# Substitutions in a minibinder against an HTH deoR-type protein

The target is an HTH deoR-type domain-containing protein from Limosilactobacillus ingluviei.

Target sequence: MSDKLLRRVVRDARLAKNEQAAWNLIERYLQQHQYLTTPEAVKLVGKSAATTRRYLNKYVALGWLAKQGGNRDRTYHLVK

Starting minibinder: HISKEEMRRRMLELFERTVRRLARRHGVPDAELYIRILRRPYERFIDALIRNPDAEERREDKDELFQIAYDYAAGLFLALHRELRAMQ

Predicted structure:
């Protein structure tokens, strides 16, 4: 299996369009603010809380965000 | 309560079932080849997904984590299928 083929496969599997749009908003916000809370992300993304949390967990799994705190005081920040 | 290792095992079972089902639907005769190719990127993703410093504090719905894992397995399948079909 070509490494180039596999990298394309992984790249193409990462985000659907809605997930990319939400990421663009979150990334821009975090370039100007150190931390993002879940309620702020819900407002920013404009989706349900469940959908927004699913997106945030995916961005963490992709290595783009780090999270800290518990469910009550959860914050996210960009991974450098 | 499911341990991280048990969750990982179930996500790997889910991955294999998902790939085999999608292979049948898309007319891919060698689902096992797809599983071999996609397993490592899938494992990296789910290991990051279930690695949560506060996992014990509040269970997010476990169904949410499995839904994310399913979506990624399906995405990997469809992306690989598209690439291989384009080579023919």

Every structure and change in binding described here is computed rather than measured.

## A48M and E64W

In silico, A48M with E64W should lower affinity for the target. In the starting binder, Ala48 rests against target Ala61, and Glu64 hydrogen-bonds to the backbone of target Arg54. The variant cannot be placed reliably on the target. Either larger side chain might crowd its site, and the starting design remains the running best.

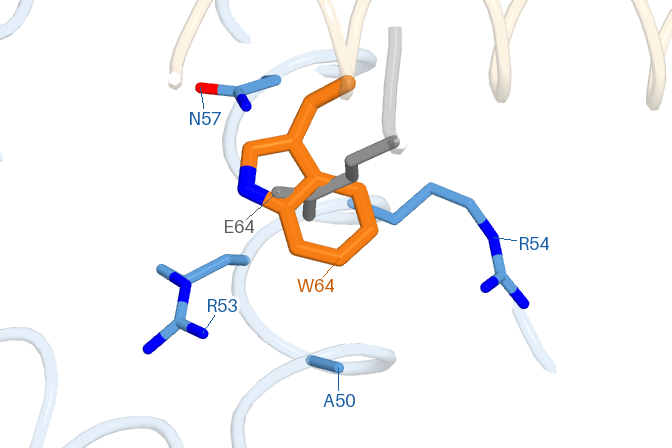
E64W near target Arg53 and Arg54, with the old side chain gray, the new one orange and target residues blue. Here and below, any dashes link polar atoms that lie close in one sampled model; the description keeps to bonds found in a majority of the models.

## E57R and R82F

The pair E57R and R82F likely disfavors complex formation. Binder Glu57 has no stable partner at this stage, and Arg82 only grazes target Asp12. No dependable complex emerges, and those sparse contacts do not explain why.

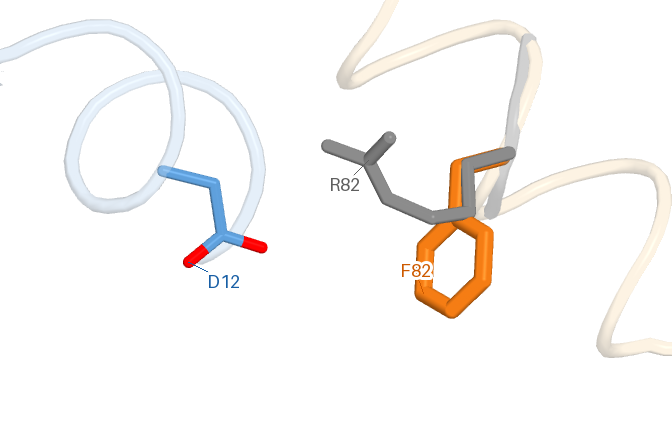
R82F near target Asp12, overlaid on the earlier design's pose.

## E57Q, R59Y and E64L

With E57Q, R59Y and E64L, predicted binding holds about steady. Binder positions 57 and 59 make no lasting contact before or after. Leu64 gives up the backbone hydrogen bond to target Arg54 but still leans on that residue, suggesting the bond is dispensable here. The substitutions are not kept.

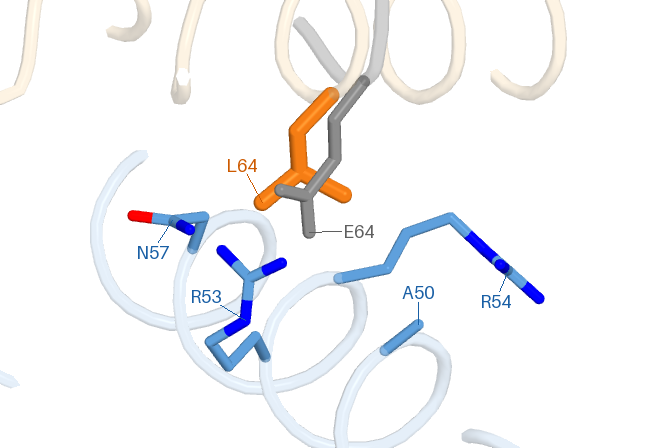
E64L among target Ala50, Arg53, Arg54 and Asn57.

## I68V and G75N

The computed effect of I68V and G75N on binding is a large improvement, and this variant becomes the running best. Binder Val68 keeps isoleucine's contact with target Arg54 and adds target Lys58. Where Gly75 hardly reaches target Ala13, Asn75 sits against it and hydrogen-bonds to its backbone.

Binder Leu49 and Leu65 also gain contact with target Asn57, and binder Gln67 with target Arg54. The amide may supply an anchor while the smaller valine lets the helix settle, but their contributions cannot be separated.

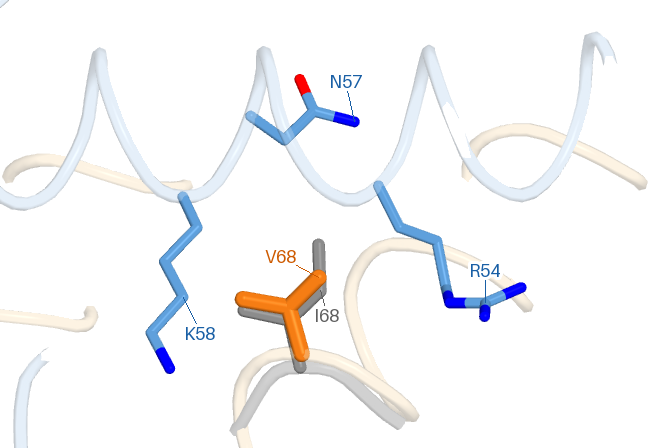
I68V beside target Arg54, Asn57 and Lys58.

## N52D, E57D and Y72G

When N52D, E57D and Y72G go in, modelled binding drops steeply, leaving no trustworthy arrangement. Beforehand, binder Asn52 and Glu57 just brush target Lys67 and Asn71, respectively, while Tyr72 lies against target Ala13. Glycine removes that ring and may loosen the binder's third helix, though the aspartates could also contribute.

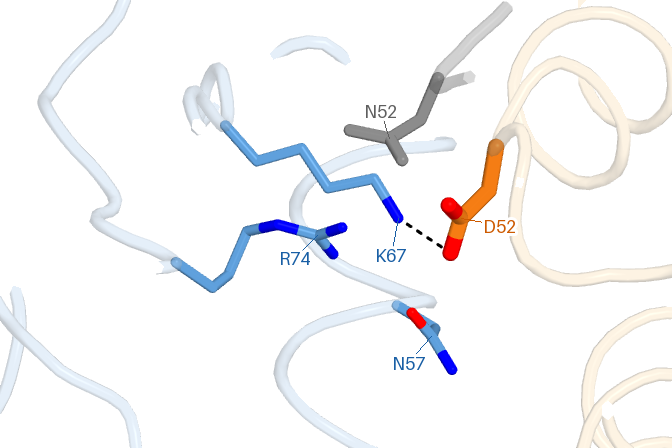
N52D with target Asn57, Lys67 and Arg74.

## L49I and D61E

By computation, L49I and D61E should greatly lower affinity. Binder Leu49 spans target Asn57 and Ala61, whereas Ile49 holds only Ala61. Glu61 reaches further than aspartate and gains a salt bridge to target Arg74, yet binder Phe45 loses target Lys58, and binder Gln67 and Val68 lose target Arg54. The new charge pair apparently cannot repay the lost packing.

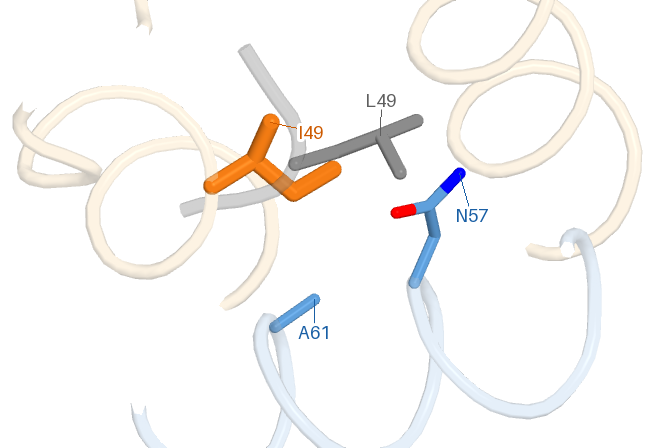
L49I next to target Asn57 and Ala61.

## F45L and L76A

Combining F45L with L76A is expected to disfavor complex formation. Binder Phe45 covers target Lys58, Ala61 and Leu62, but leucine reaches only Ala61. Binder Leu76 nestles against target Val10 and Ala13, while alanine merely skims that helix. Binder Asn75 also loses its hydrogen bond. Both smaller side chains plausibly leave nonpolar surface uncovered.

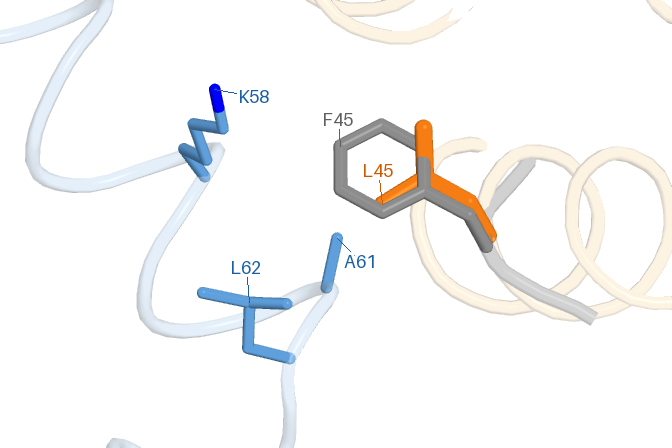
F45L facing target Lys58, Ala61 and Leu62.

## D61Y and A79R

With D61Y and A79R, predicted binding improves, and both join the running best. Binder Tyr61 lies against target Arg53, which aspartate scarcely reaches. Arg79 retains alanine's contact with target Val9, extends to target Asp12 and Ala13, and hydrogen-bonds to the Asp12 backbone. Arginine seems suited to this spot, offering a nonpolar stem and a hydrogen-bonding tip, although either substitution could drive the gain.

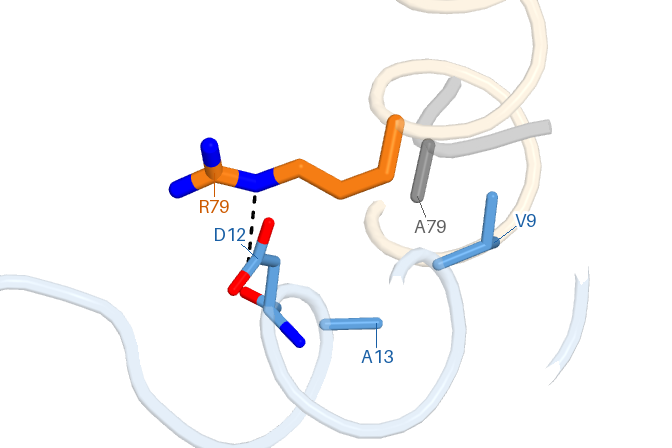
A79R alongside target Val9, Asp12 and Ala13.

## L49M and E64Q

Judged against the running best, the modelled effect of L49M and E64Q is a large reduction in binding, with no reliable placement. Binder Glu64 by now forms a salt bridge with target Arg53, which neutral glutamine cannot reproduce. Flexible methionine may also fit target Asn57 and Ala61 less neatly than Leu49 does.

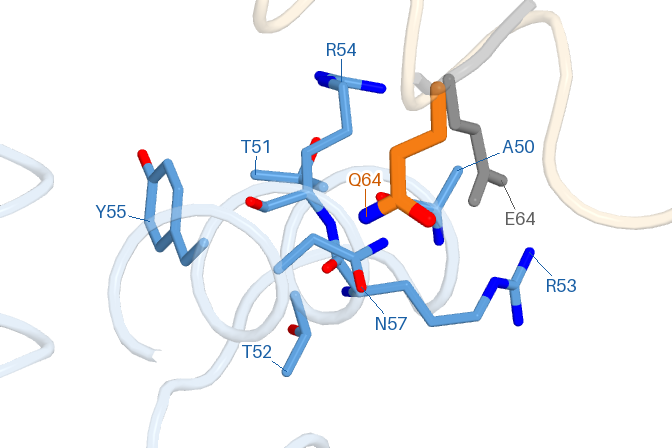
E64Q near target Ala50, Arg53 and Arg54, overlaid on the earlier pose.

## A48W and E56Q

Under A48W and E56Q, computed binding goes down sharply, and the complex becomes uncertain. Binder Ala48 sits directly against target Ala61, where tryptophan probably lacks room. Binder Glu56 only brushes target Asn71, but its lost charge could matter too.

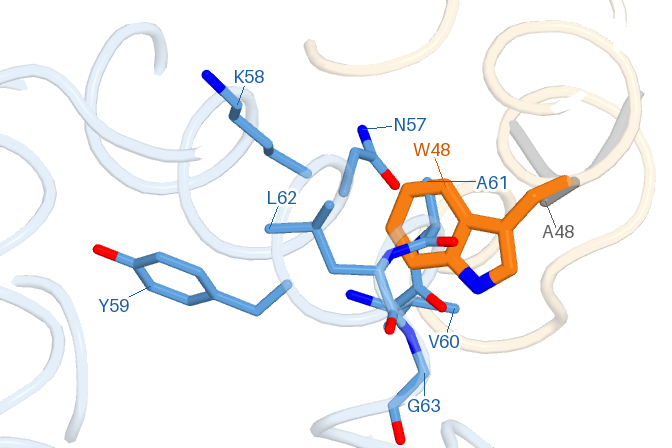
A48W near target Val60, Ala61 and Leu62, overlaid on the earlier pose.

## L76I and L80P

In silico, L76I and L80P should cut affinity substantially. The binder's Leu76 and Leu80 cover a nonpolar patch of target Val9, Val10 and Ala13, and the variant finds no convincing fit. Proline lacks the backbone hydrogen that a helix relies on, so distortion is a reasonable guess, perhaps compounded by isoleucine's different branching.

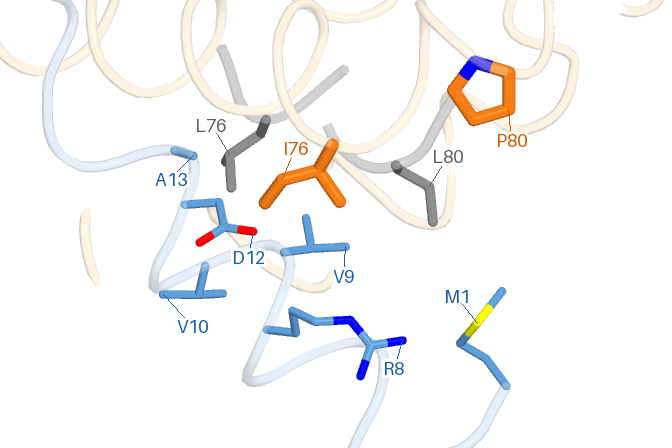
L76I and L80P near target Val9, Val10 and Ala13, overlaid on the earlier pose.

## E60Q and Y70A

Together, E60Q and Y70A are predicted to favor complex formation, and both are carried forward. Binder Gln60 hydrogen-bonds to target Asn71 just as glutamate does, and position 70 has no regular partner with either side chain. The contacts do not account for the gain.

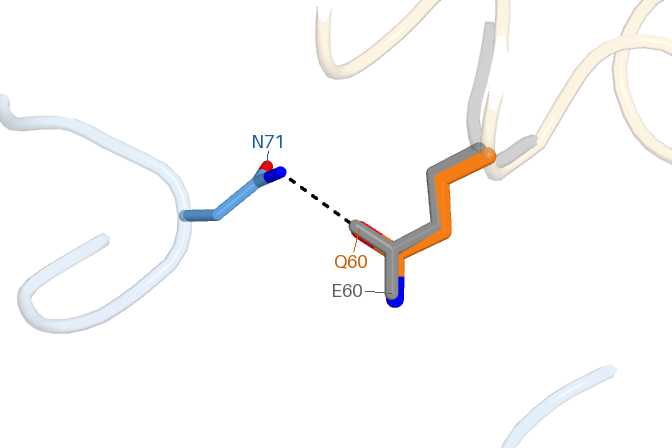
E60Q beside target Asn71.

## E64K and L76Q

With E64K and L76Q, modelled binding weakens greatly, and no clear complex forms. Lysine puts a positive charge where binder Glu64 pairs with target Arg53, while glutamine brings a polar group to where Leu76 meets target Val10 and Ala13. Either mismatch could be responsible.

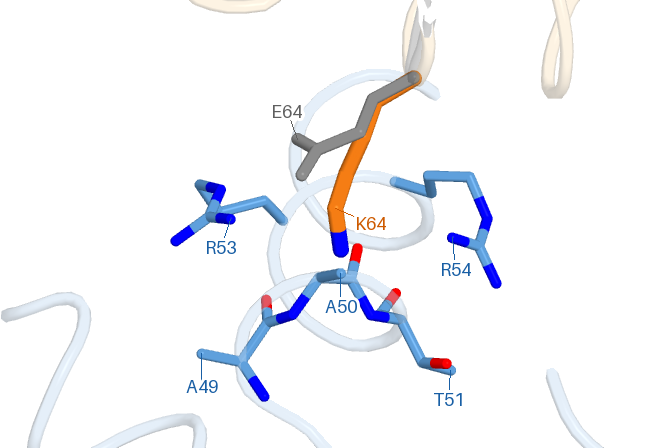
E64K near target Arg53 and Arg54, overlaid on the earlier pose.

## Y42F, P53A and R85K

The predicted effect of Y42F, P53A and R85K is an improvement in binding, giving a new running best. None of the new side chains holds a target contact, and the binder's loop loses the faint touch of Pro53 on target Lys67. Elsewhere, binder Glu56 gains target Asn71 as binder Leu65 leaves target Asn57. The loop may relax without proline, but the contacts offer no clear explanation.

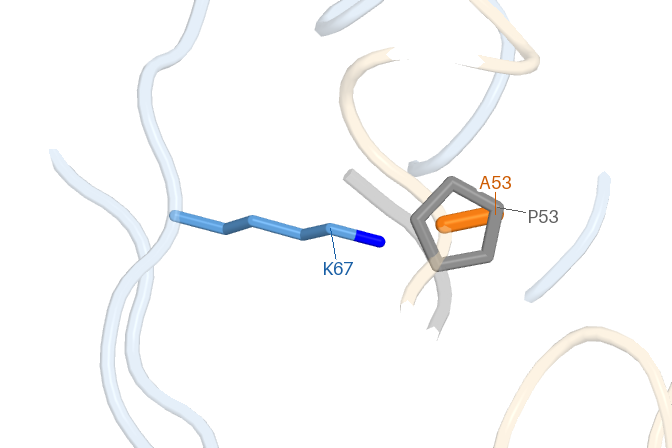
P53A near target Lys67.

## E57I and Q60T

Given E57I and Q60T, expected binding falls a long way, with no dependable structure for the complex. In the running best, binder Glu57 now forms salt bridges with target Lys67 and Arg74, and Gln60 hydrogen-bonds to target Asn71. Isoleucine cannot pair with those charges, and threonine may be too short for that bond.

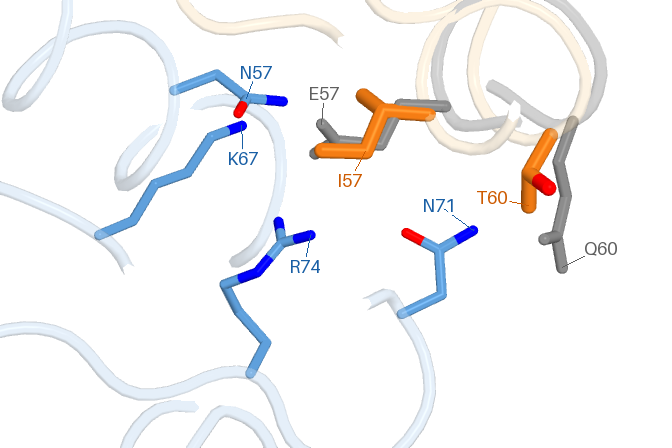
E57I and Q60T near target Lys67, Asn71 and Arg74, overlaid on the earlier pose.

## L49S and E56D

By computation, L49S and E56D should lower affinity. Unlike leucine, binder Ser49 misses target Asn57 and hardly meets target Ala61. Asp56 likewise keeps only a trace of glutamate's contact with target Asn71. Binder Asp54 gains a salt bridge to target Arg74, but this again seems too little to offset lost packing.

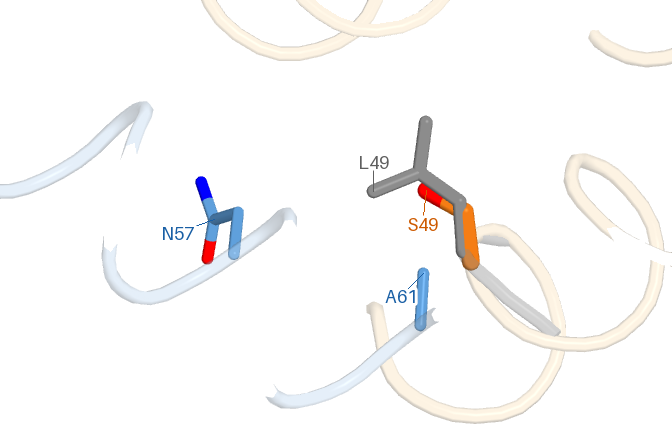
L49S beside target Asn57 and Ala61.

## E57Q and E64Q

The combination of E57Q and E64Q is predicted to strongly disfavor complex formation, leaving the binder's position unresolved. Glutamine preserves size but removes the charges that pair binder Glu57 with target Lys67 and Arg74, and binder Glu64 with target Arg53. The starting design tolerates losing both charges in the variant containing E57Q and E64L, perhaps because it lacks these salt bridges.

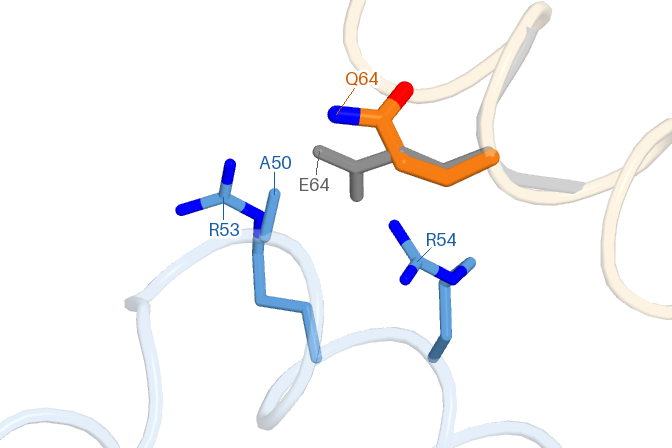
E64Q with target Ala50, Arg53 and Arg54, overlaid on the earlier pose.

## E64R, Y72F and E83D

With E64R, Y72F and E83D, computed binding weakens severely, and no credible fit appears. Binder Arg64 would face target Arg53 with a like charge. Binder Glu83 touches target Leu5 and Val9 and pairs with target Arg8, a reach aspartate may lack. Tyr72 makes only glancing contacts by now, so the cost of losing its hydroxyl is unclear.

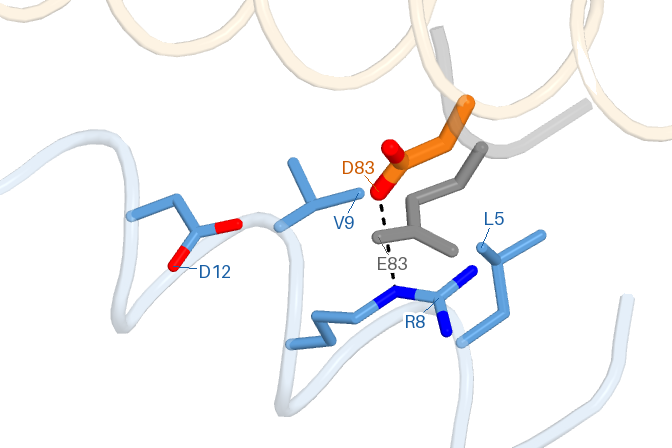
E83D among target Leu5, Arg8, Val9 and Asp12.

## What this target wants from a binder

The overall best design carries Y42F, P53A, E60Q, D61Y, I68V, Y70A, G75N, A79R and R85K. It is predicted to bind far better than the start, with a confidently modelled interface.

Final sequence: HISKEEMRRRMLELFERTVRRLARRHGVPDAELYIRILRRPFERFIDALIRNADAEERRQYKDELFQVAADYAANLFLRLHRELKAMQ

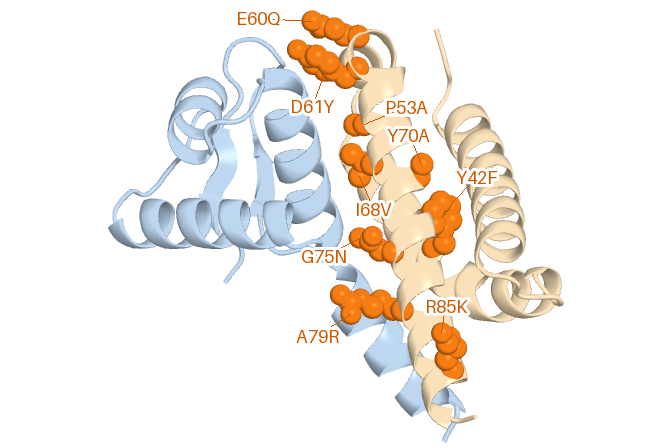
The final complex, with the target pale blue, the binder pale orange and side chains that differ from the start as orange spheres.

The predictions favor nonpolar cover in two places: binder Phe45, a small Ala48 and Leu49 around target Ala61, and binder Leu76 and Leu80 over target Val9, Val10 and Ala13. Beside the latter patch, they favor hydrogen bonds from binder Asn75 and Arg79 to the target backbone. Aromatic Tyr61 and compact Val68 rest against the target's Arg53, Arg54 and Lys58.

The refined interface also favors binder glutamates at 57, 64 and 83 opposite positive target residues, and a hydrogen-bonding side chain at 60 for target Asn71.

Because substitutions come in groups, these preferences are inferences. With that caution, the predictions argue against bulk at binder position 48, smaller side chains at 45 or 76, replacing Leu49, introducing glycine or proline into the third helix, and removing or reversing the charges at 57 and 64 once they form salt bridges.